The target is a DUF2004 domain-containing protein from Vibrio, with this sequence: MKSVIDETFGEMTYKYAWQKHANAFLWGNEYQLRISASDLDEEGISRMQRQTYQQYWSNLDGILVDNEVMLLKYLRDNLGAAIDDSTKVDSLLVPTTFLIQQTGDWGILFDSVLEAEHGVVLYFENNTFKVGLQGDFL

The starting binder is a 116-residue nanobody: QVQLQESGGGLVQAGGSLRLSCVASGRLSSGFWSVWFRQAPGKERKFVAAIRGEEIIYAESVKGRFTISRDNAKNTVHLQMNSLKPEDTAVYYCHSVNVFIREGYWGKGTQVTVSS

The two are predicted to dock like this:
Amino acid sequence: MKSVIDETFGEMTYKYAWQKHANAFLWGNEYQLRISASDLDEEGISRMQRQTYQQYWSNLDGILVDNEVMLLKYLRDNLGAAIDDSTKVDSLLVPTTFLIQQTGDWGILFDSVLEAEHGVVLYFENNTFKVGLQGDFL
Amino acid sequence: QVQLQESGGGLVQAGGSLRLSCVASGRLSSGFWSVWFRQAPGKERKFVAAIRGEEIIYAESVKGRFTISRDNAKNTVHLQMNSLKPEDTAVYYCHSVNVFIREGYWGKGTQVTVSS
């Protein structure tokens, strides 16, 4: 098992990607998230990945709040849940992973009671936020 | 470790009713959802309804026609299906899951067939 101490991420271990765990406070709850930096070419953690982590990690709660309508719309329109104004997104989605591609594109992965086989992802790609199943981003 | 067994499926005419049951072989903590999914031939498995304590979620396609309920004393979850339509035809699966700790169990499924 490989390990490095990265100047930005700190200690990371390699298992299919560079990974560590950290706690985040999201939607009024504390979650232990996996922070994952992809490394398909085995060139190590990229400068873009470090910049993305520095820019977004501490603001994930704000990003989730700002995109809550888009997340609920996806759950309604694509997963078929009956959603109304009283529906709380944190009852339906459990954040698990902050994933950063070598390019700096990134996403937050979720488990959901509504989707047994595929995770949900909120991802940032081409300067826009999108919601989909994890295979749409990976 | 925990085994789930569905029952109550069968053949019914459109407009009819069925009541599905799912019995668990062991106790599950209050953090577990009890969920029904269904899968039509050649289709992906789709969410139908879920219950955890007093929290209940329905798929839009069944809201108002289906009612999920739980009998904690019997470790049993029910799905009352009214006003059945041919598009409700599927294998119905019981699923117990705690997404927070990533622990889950599946039943083997029960066939529901709605004829026109």

The site spans two target loops, Gly80 to Ile83 and Ser112 to His118, along with helix residues Ser91 and Leu92 and strand residues including Tyr31, Val94 and Asp111. All structures and outcomes here come from comparing computer predictions, not from measurement.

Each candidate mutates the parent, the best nanobody so far. Numbering runs sequentially along each chain.

## Candidate 1

Binder Val35 in CDR1 grazes target Val113, and Ile57 in CDR2 rests against target Leu92. Is Val35Ile/Ile57Val predicted to be a stronger binder?

Result: No, far weaker, and it cannot be placed reliably on the target. Added bulk at 35 or reduced cover over Leu92 could be responsible.

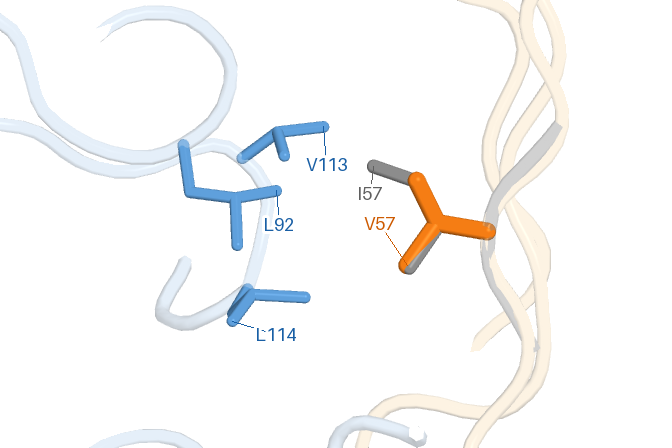
Ile57Val overlaid near target Leu92, Val113 and Leu114, with the old side chain gray, the new one orange and target residues blue. Throughout, dashed lines are the polar contacts of just the one model drawn; the text goes by what most predictions agree on, which may be fewer bonds.

## Candidate 2

Binder Phe100 in CDR3 lies against target Tyr31, while Phe32 and Gly104 make no consistent contact. Does predicted binding rise after Phe32Tyr/Phe100Arg/Gly104Asp?

Result: Yes, it rises, and this becomes the parent. Arg100 still meets Tyr31, and the other two remain uninvolved. Binder Glu44 gains a hydrogen bond to target His118, though it also approaches the like-charged Glu117. That bond may help, but no single mutation can be credited.

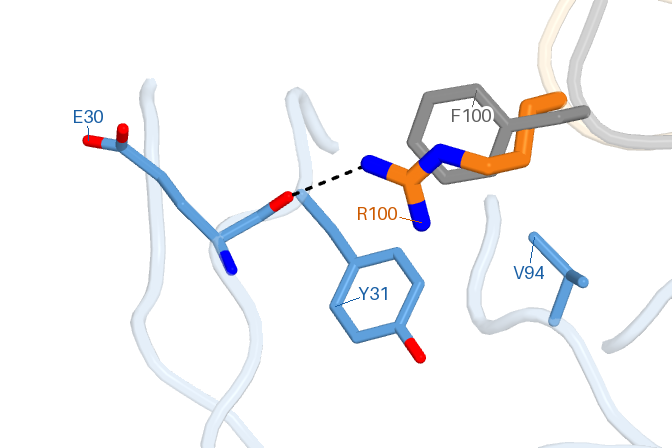
Phe100Arg beside target Glu30, Tyr31 and Val94.

## Candidate 3

Binder Tyr58 shares a backbone hydrogen bond with target Ala82, Val97 has no regular partner, and Arg100 touches target Tyr31. Is Tyr58Val/Val97Ile/Arg100Trp worth synthesizing for tighter predicted binding?

Result: No, it is expected to bind far worse. The nanobody docks differently, losing the Ala82 bond, with Ile97 on target Tyr16 and Trp100 among target Leu99, Gln101, Gly107, Leu109 and Leu138. The tryptophan may favor this competing, largely hydrophobic patch, though its effect is not isolated.

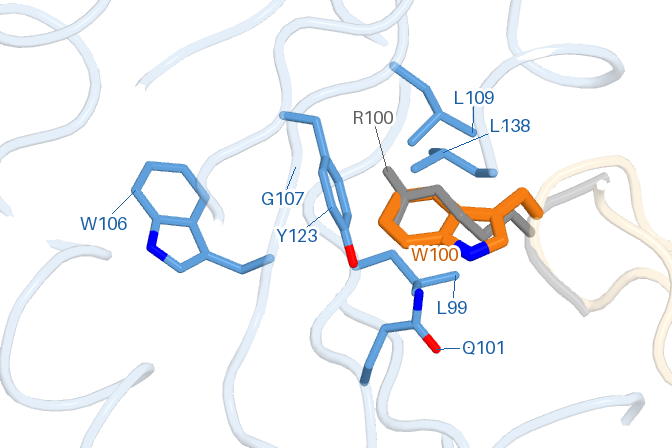
Arg100Trp overlaid near target Leu99, Gln101, Leu109 and Leu138.

## Candidate 4

Binder Val35 and Ile57 adjoin target Val113 and Leu92, respectively. Binder Arg102 forms a salt bridge with target Asp111, close to the target's positive Arg34. Would Val35Met/Ile57Thr/Arg102Leu leave modelled binding unaffected?

Result: No, it is predicted to drop steeply, with no dependable docking. Leucine removes the like-charge pairing but cannot form the salt bridge, threonine offers less hydrophobic surface, and methionine may crowd position 35. Any of these could matter.

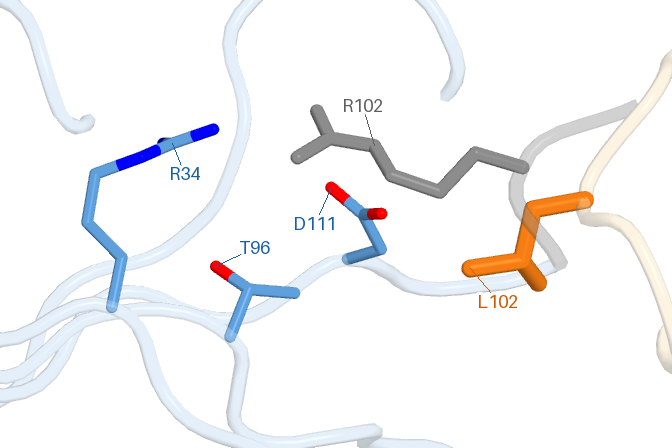
Arg102Leu overlaid near target Arg34, Thr96 and Asp111.

## Candidate 5

Binder Ser34 and Arg52 have no lasting contacts, while Val99 in CDR3 sits on target Val94 and Asp111. Which is predicted to bind more tightly, Ser34Met/Arg52Lys/Val99Leu or the parent?

Result: The parent, by far. The candidate settles differently, with Lys52 hydrogen bonding to the backbone of target Leu138 and Leu99 against target Tyr16. These contacts do not reveal which mutation unsettles the original arrangement.

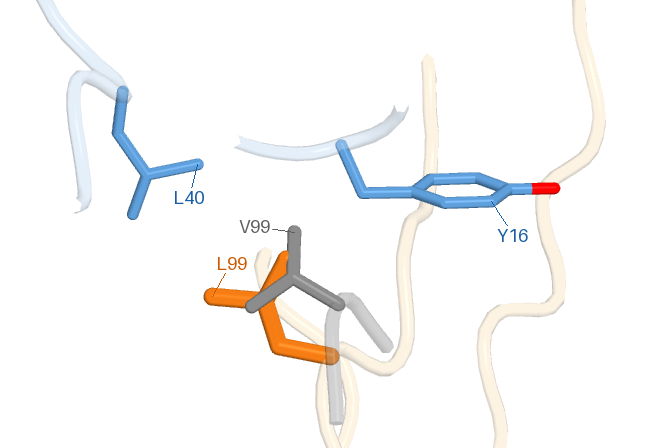
Val99Leu overlaid near target Tyr16 and Leu40.

## Candidate 6

Here only binder Val99, on target Val94 and Asp111, changes. Is Val99Leu a stronger binder in the prediction?

Result: Yes, stronger, and it becomes the parent. Leu99 keeps Val94 and exchanges Asp111 for target Ser112 and Val113, so its longer hydrophobic side chain probably fits this surface better. The previous loss therefore seems to involve Ser34Met or Arg52Lys, alone or in combination.

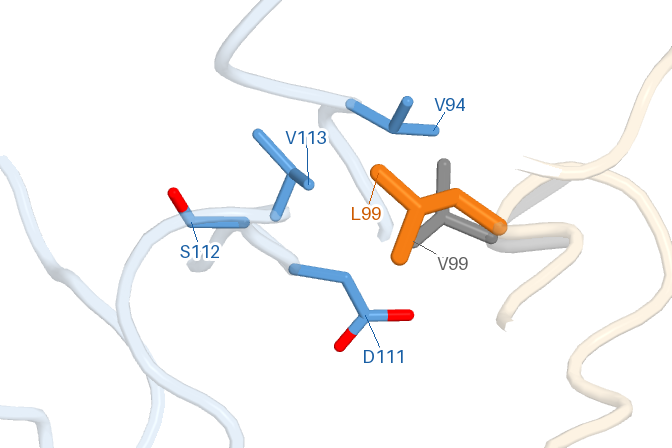
Val99Leu with target Val94, Asp111, Ser112 and Val113.

## Candidate 7

Binder Tyr58 in CDR2 bonds through its backbone to target Ala82, and Val97 in CDR3 has no stable contact. Does computed binding rise after Tyr58Glu/Val97Ala?

Result: No, it stays about flat, and the parent is kept. Glu58 preserves the bond, and Ala97 also lacks a partner. A backbone hydrogen bond does not directly use the side chain, which may explain the tolerance.

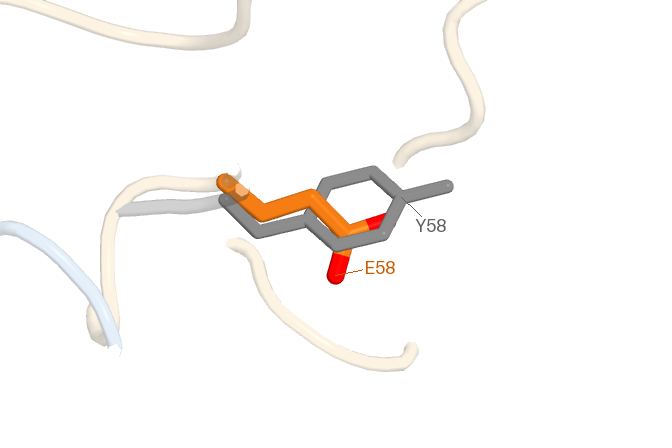
Tyr58Glu, with no target residue near enough to draw.

## Candidate 8

Binder His95, at the base of CDR3, brushes target Ala116. Is His95Leu worth making if the goal is tighter predicted binding?

Result: No, it is expected to bind much more weakly. The nanobody takes another orientation, with Leu95 on target Tyr16. Losing so faint a contact hardly explains this; histidine's polar ring may instead support the shape of the binding face.

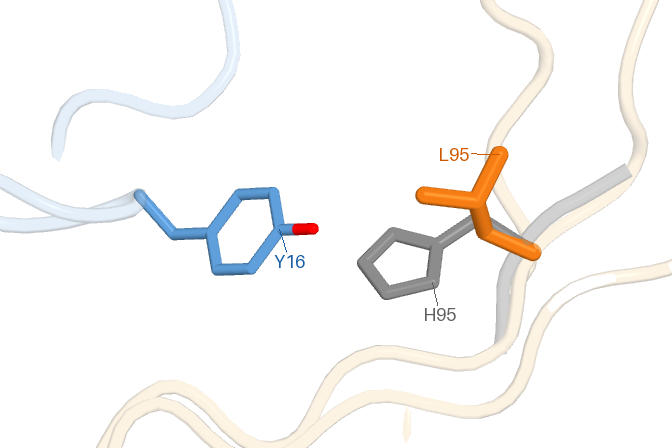
His95Leu overlaid near target Tyr16.

## Candidate 9

Binder Ala59 in CDR2 lightly meets target Gly80, Ala81 and Ala82, and His95 skims target Ala116. Is it true that Ala59Leu/His95Ala leaves predicted binding unaffected?

Result: No, it falls sharply, and no convincing complex emerges. Leucine may push away the target loop that bonds to the backbones of binder Tyr58 and Glu60. Replacing His95 could also account for the loss.

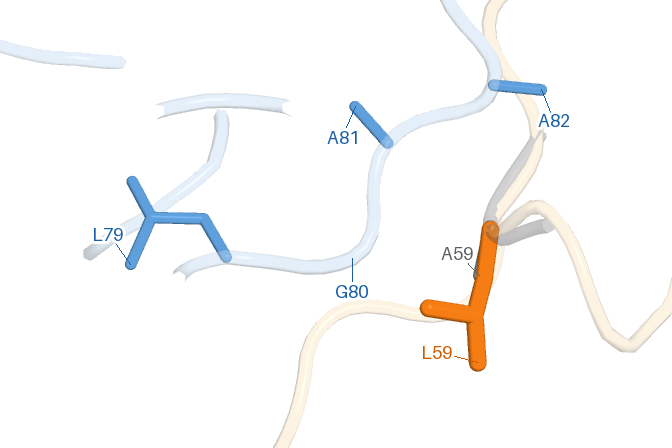
Ala59Leu overlaid near target Leu79, Gly80, Ala81 and Ala82.

## Candidate 10

Binder Arg52 in CDR2 now just reaches target Ser91, and Tyr58 holds its backbone bond to target Ala82. Which has the tighter modelled binding, Arg52Gly/Tyr58Asn or the parent?

Result: The parent, by a wide margin. The nanobody shifts and Gly52 makes no regular contact, although Asn58 keeps the bond. Since position 58 accepts glutamate in candidate 7, a flexible glycine at 52 is the likelier cause, but this is not tested separately.

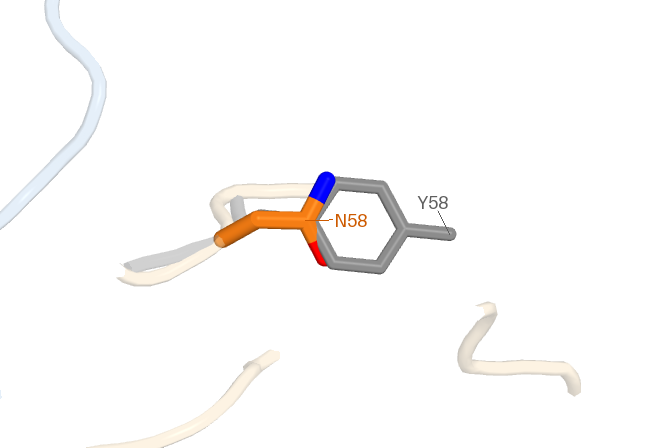
Tyr58Asn, with no target residue within drawing distance.

## Candidate 11

Binder Trp33 in CDR1 presses against target Ser91 and Val113. Is Trp33Thr expected to be a stronger binder?

Result: No, much weaker. The docking changes, leaving Thr33 against target Leu40. Threonine is probably too small to replace the broad ring that spans the target's helix and loop in this parent.

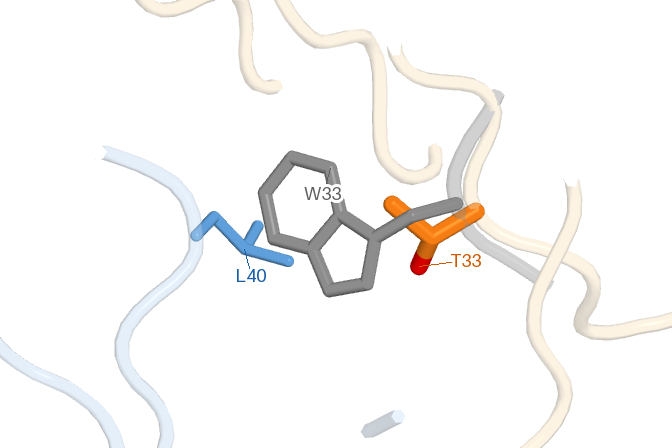
Trp33Thr overlaid near target Leu40.

## Candidate 12

Binder Leu99 nestles against target Val94, Ser112 and Val113. Does predicted binding rise after Leu99Trp?

Result: No, it falls. Trp99 keeps those partners and adds target Asp111, while binder Lys63 gains a salt bridge with target Asp84. However, binder Trp33 loses target Ser91. The bulky ring may disturb neighboring packing enough to outweigh the new contacts.

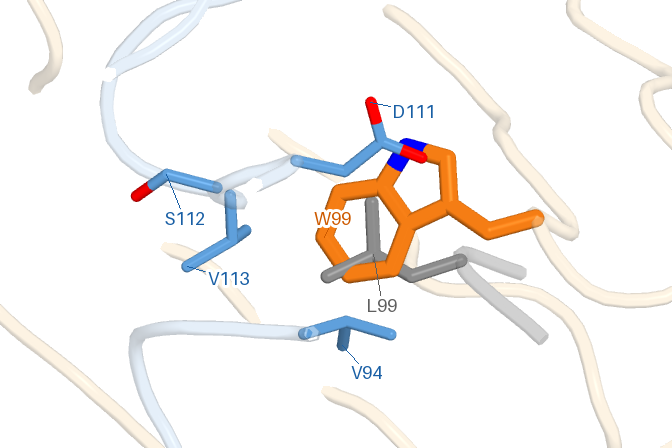
Leu99Trp with target Val94, Asp111, Ser112 and Val113.

## Candidate 13

Binder Glu55 in CDR2 hydrogen bonds to target Ser91. Is Glu55Arg worth synthesizing for a predicted gain in affinity?

Result: No, computed binding is far worse, and the nanobody finds no well-defined position. The mutation swaps a negative hydrogen bond acceptor for a longer, positive donor. This may break the Ser91 bond and repel nearby target Lys88.

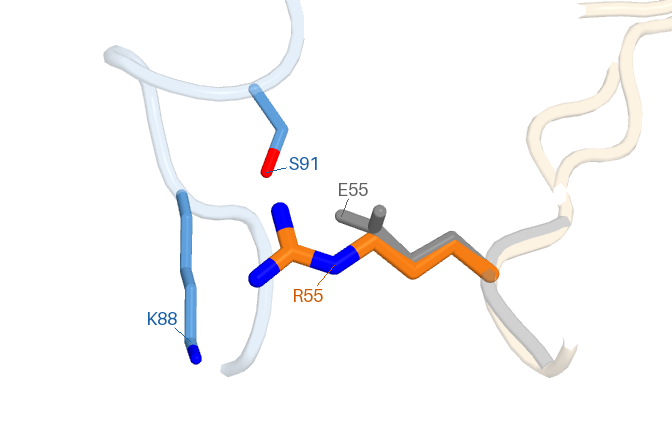
Glu55Arg overlaid near target Lys88 and Ser91.

## Candidate 14

Binder Val35 makes only glancing contact with target Val113. Would Val35Tyr leave computed binding unchanged?

Result: No, it drops greatly, with no trustworthy placement. Isoleucine, methionine and tyrosine are all larger than valine and all appear in poor candidates, suggesting little spare room here. Only tyrosine is tested alone.

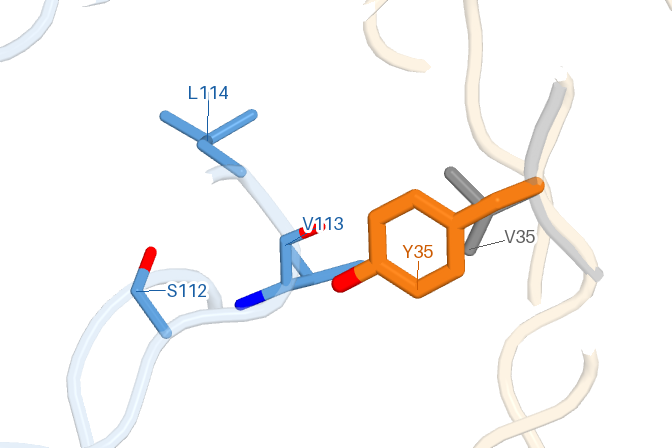
Val35Tyr overlaid near target Ser112, Val113 and Leu114.

## Candidate 15

Binder Trp33 covers target Ser91 and Val113, and Ile57 leans on target Leu92. Which is predicted to bind more tightly, Trp33Ala/Ile57Trp or the parent?

Result: The candidate, by far, and it becomes the parent. Trp57 lies on Leu92, while Ala33 only grazes Val113. Binder Arg45 gains a salt bridge with target Glu117, and Arg52 bonds to the backbone of Ser91. Binder Leu99 trades target Val113 for Asp111, Glu55 loses its Ser91 bond, and Arg102 loses its salt bridge. Shrinking residue 33 may make room for the ring at 57 and let the interface reseat.

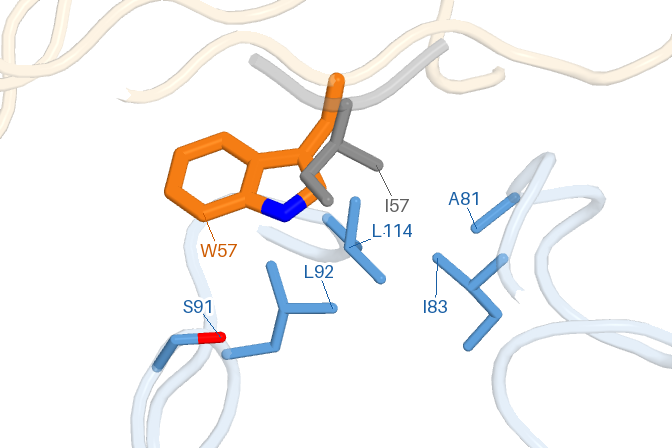
Ile57Trp among target Ala81, Ile83, Ser91, Leu92 and Leu114.

## Candidate 16

Binder Trp57 rests on target Leu92. With Ala33 retained, is Trp57Ile a stronger binder in the model?

Result: No, far weaker. The nanobody reorients, with Ile57 against target Asp41. Ala33 thus brings no benefit without Trp57. As with Trp33Thr, the interface seems to need a large ring at one of these positions.

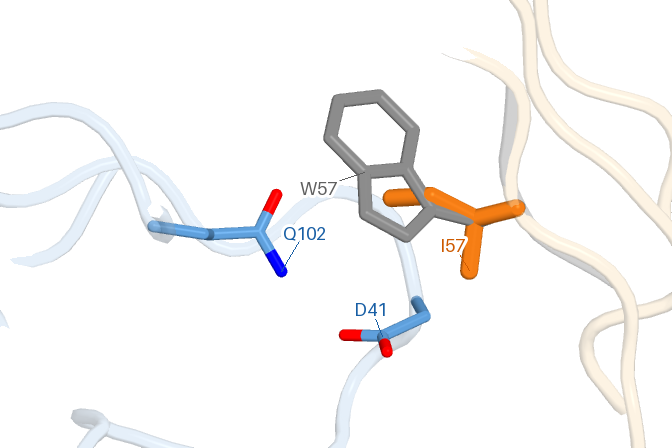
Trp57Ile overlaid near target Asp41 and Gln102.

## Candidate 17

Binder Tyr32 has no persistent contact, Ala33 skims target Val113, and Trp57 covers target Leu92. Does modelled binding rise after Tyr32Trp/Ala33Trp/Trp57Ile?

Result: No, it falls. Trp33 meets target Ser91 and Val113, Ile57 meets Leu92, and Trp32 stays unengaged. Binder Glu55 regains its Ser91 bond, Arg52 loses its own, and Leu99 returns from target Asp111 to Val113. Restoring Trp33 probably makes up for part of the loss of Trp57.

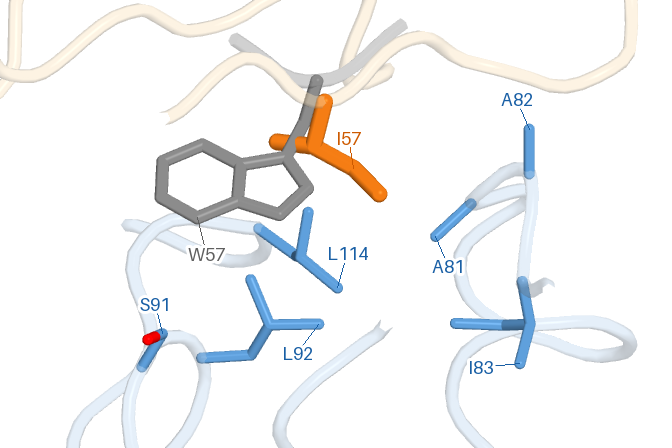
Trp57Ile among target Ala81, Ala82, Ile83, Ser91, Leu92 and Leu114.

## What does this target want from a binder?

The best design is candidate 15, predicted to bind far better than the start. It carries Phe32Tyr/Trp33Ala/Ile57Trp/Val99Leu/Phe100Arg/Gly104Asp, and its interface is modelled with confidence.

Final sequence: QVQLQESGGGLVQAGGSLRLSCVASGRLSSGYASVWFRQAPGKERKFVAAIRGEEIWYAESVKGRFTISRDNAKNTVHLQMNSLKPEDTAVYYCHSVNLRIREDYWGKGTQVTVSS

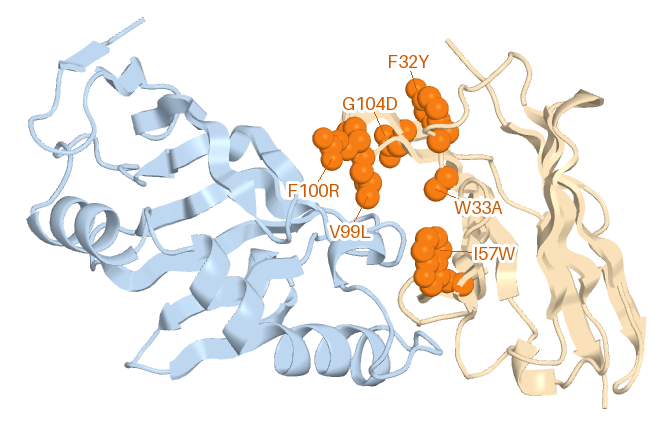
The whole final complex, with the target pale blue, the binder pale orange and side chains that differ from the start as orange spheres.

The predictions favor hydrophobic side chains of well-matched size: tryptophan at binder position 57 over target Leu92, paired with a small alanine at 33, and leucine rather than valine or tryptophan at 99 against target Val94. The framework aromatics Phe37, Phe47 and Trp106, never varied here, cover target Leu114 and Ala116.

Polar contacts surround this packing. The backbones of binder Tyr58 and Glu60 bond to target Ala82 and Gly80, binder Arg52 bonds to the backbone of target Ser91, and binder Arg45 pairs with target Glu117. Binder Arg102 lies on target Thr96, and its earlier salt bridge appears dispensable.

The predictions disfavor having tryptophan at neither 33 nor 57, enlarging Val35, replacing His95 and reversing the charge of Glu55. Replacing Arg52 or enlarging Ala59 also looks risky, though that evidence comes only from combined mutations.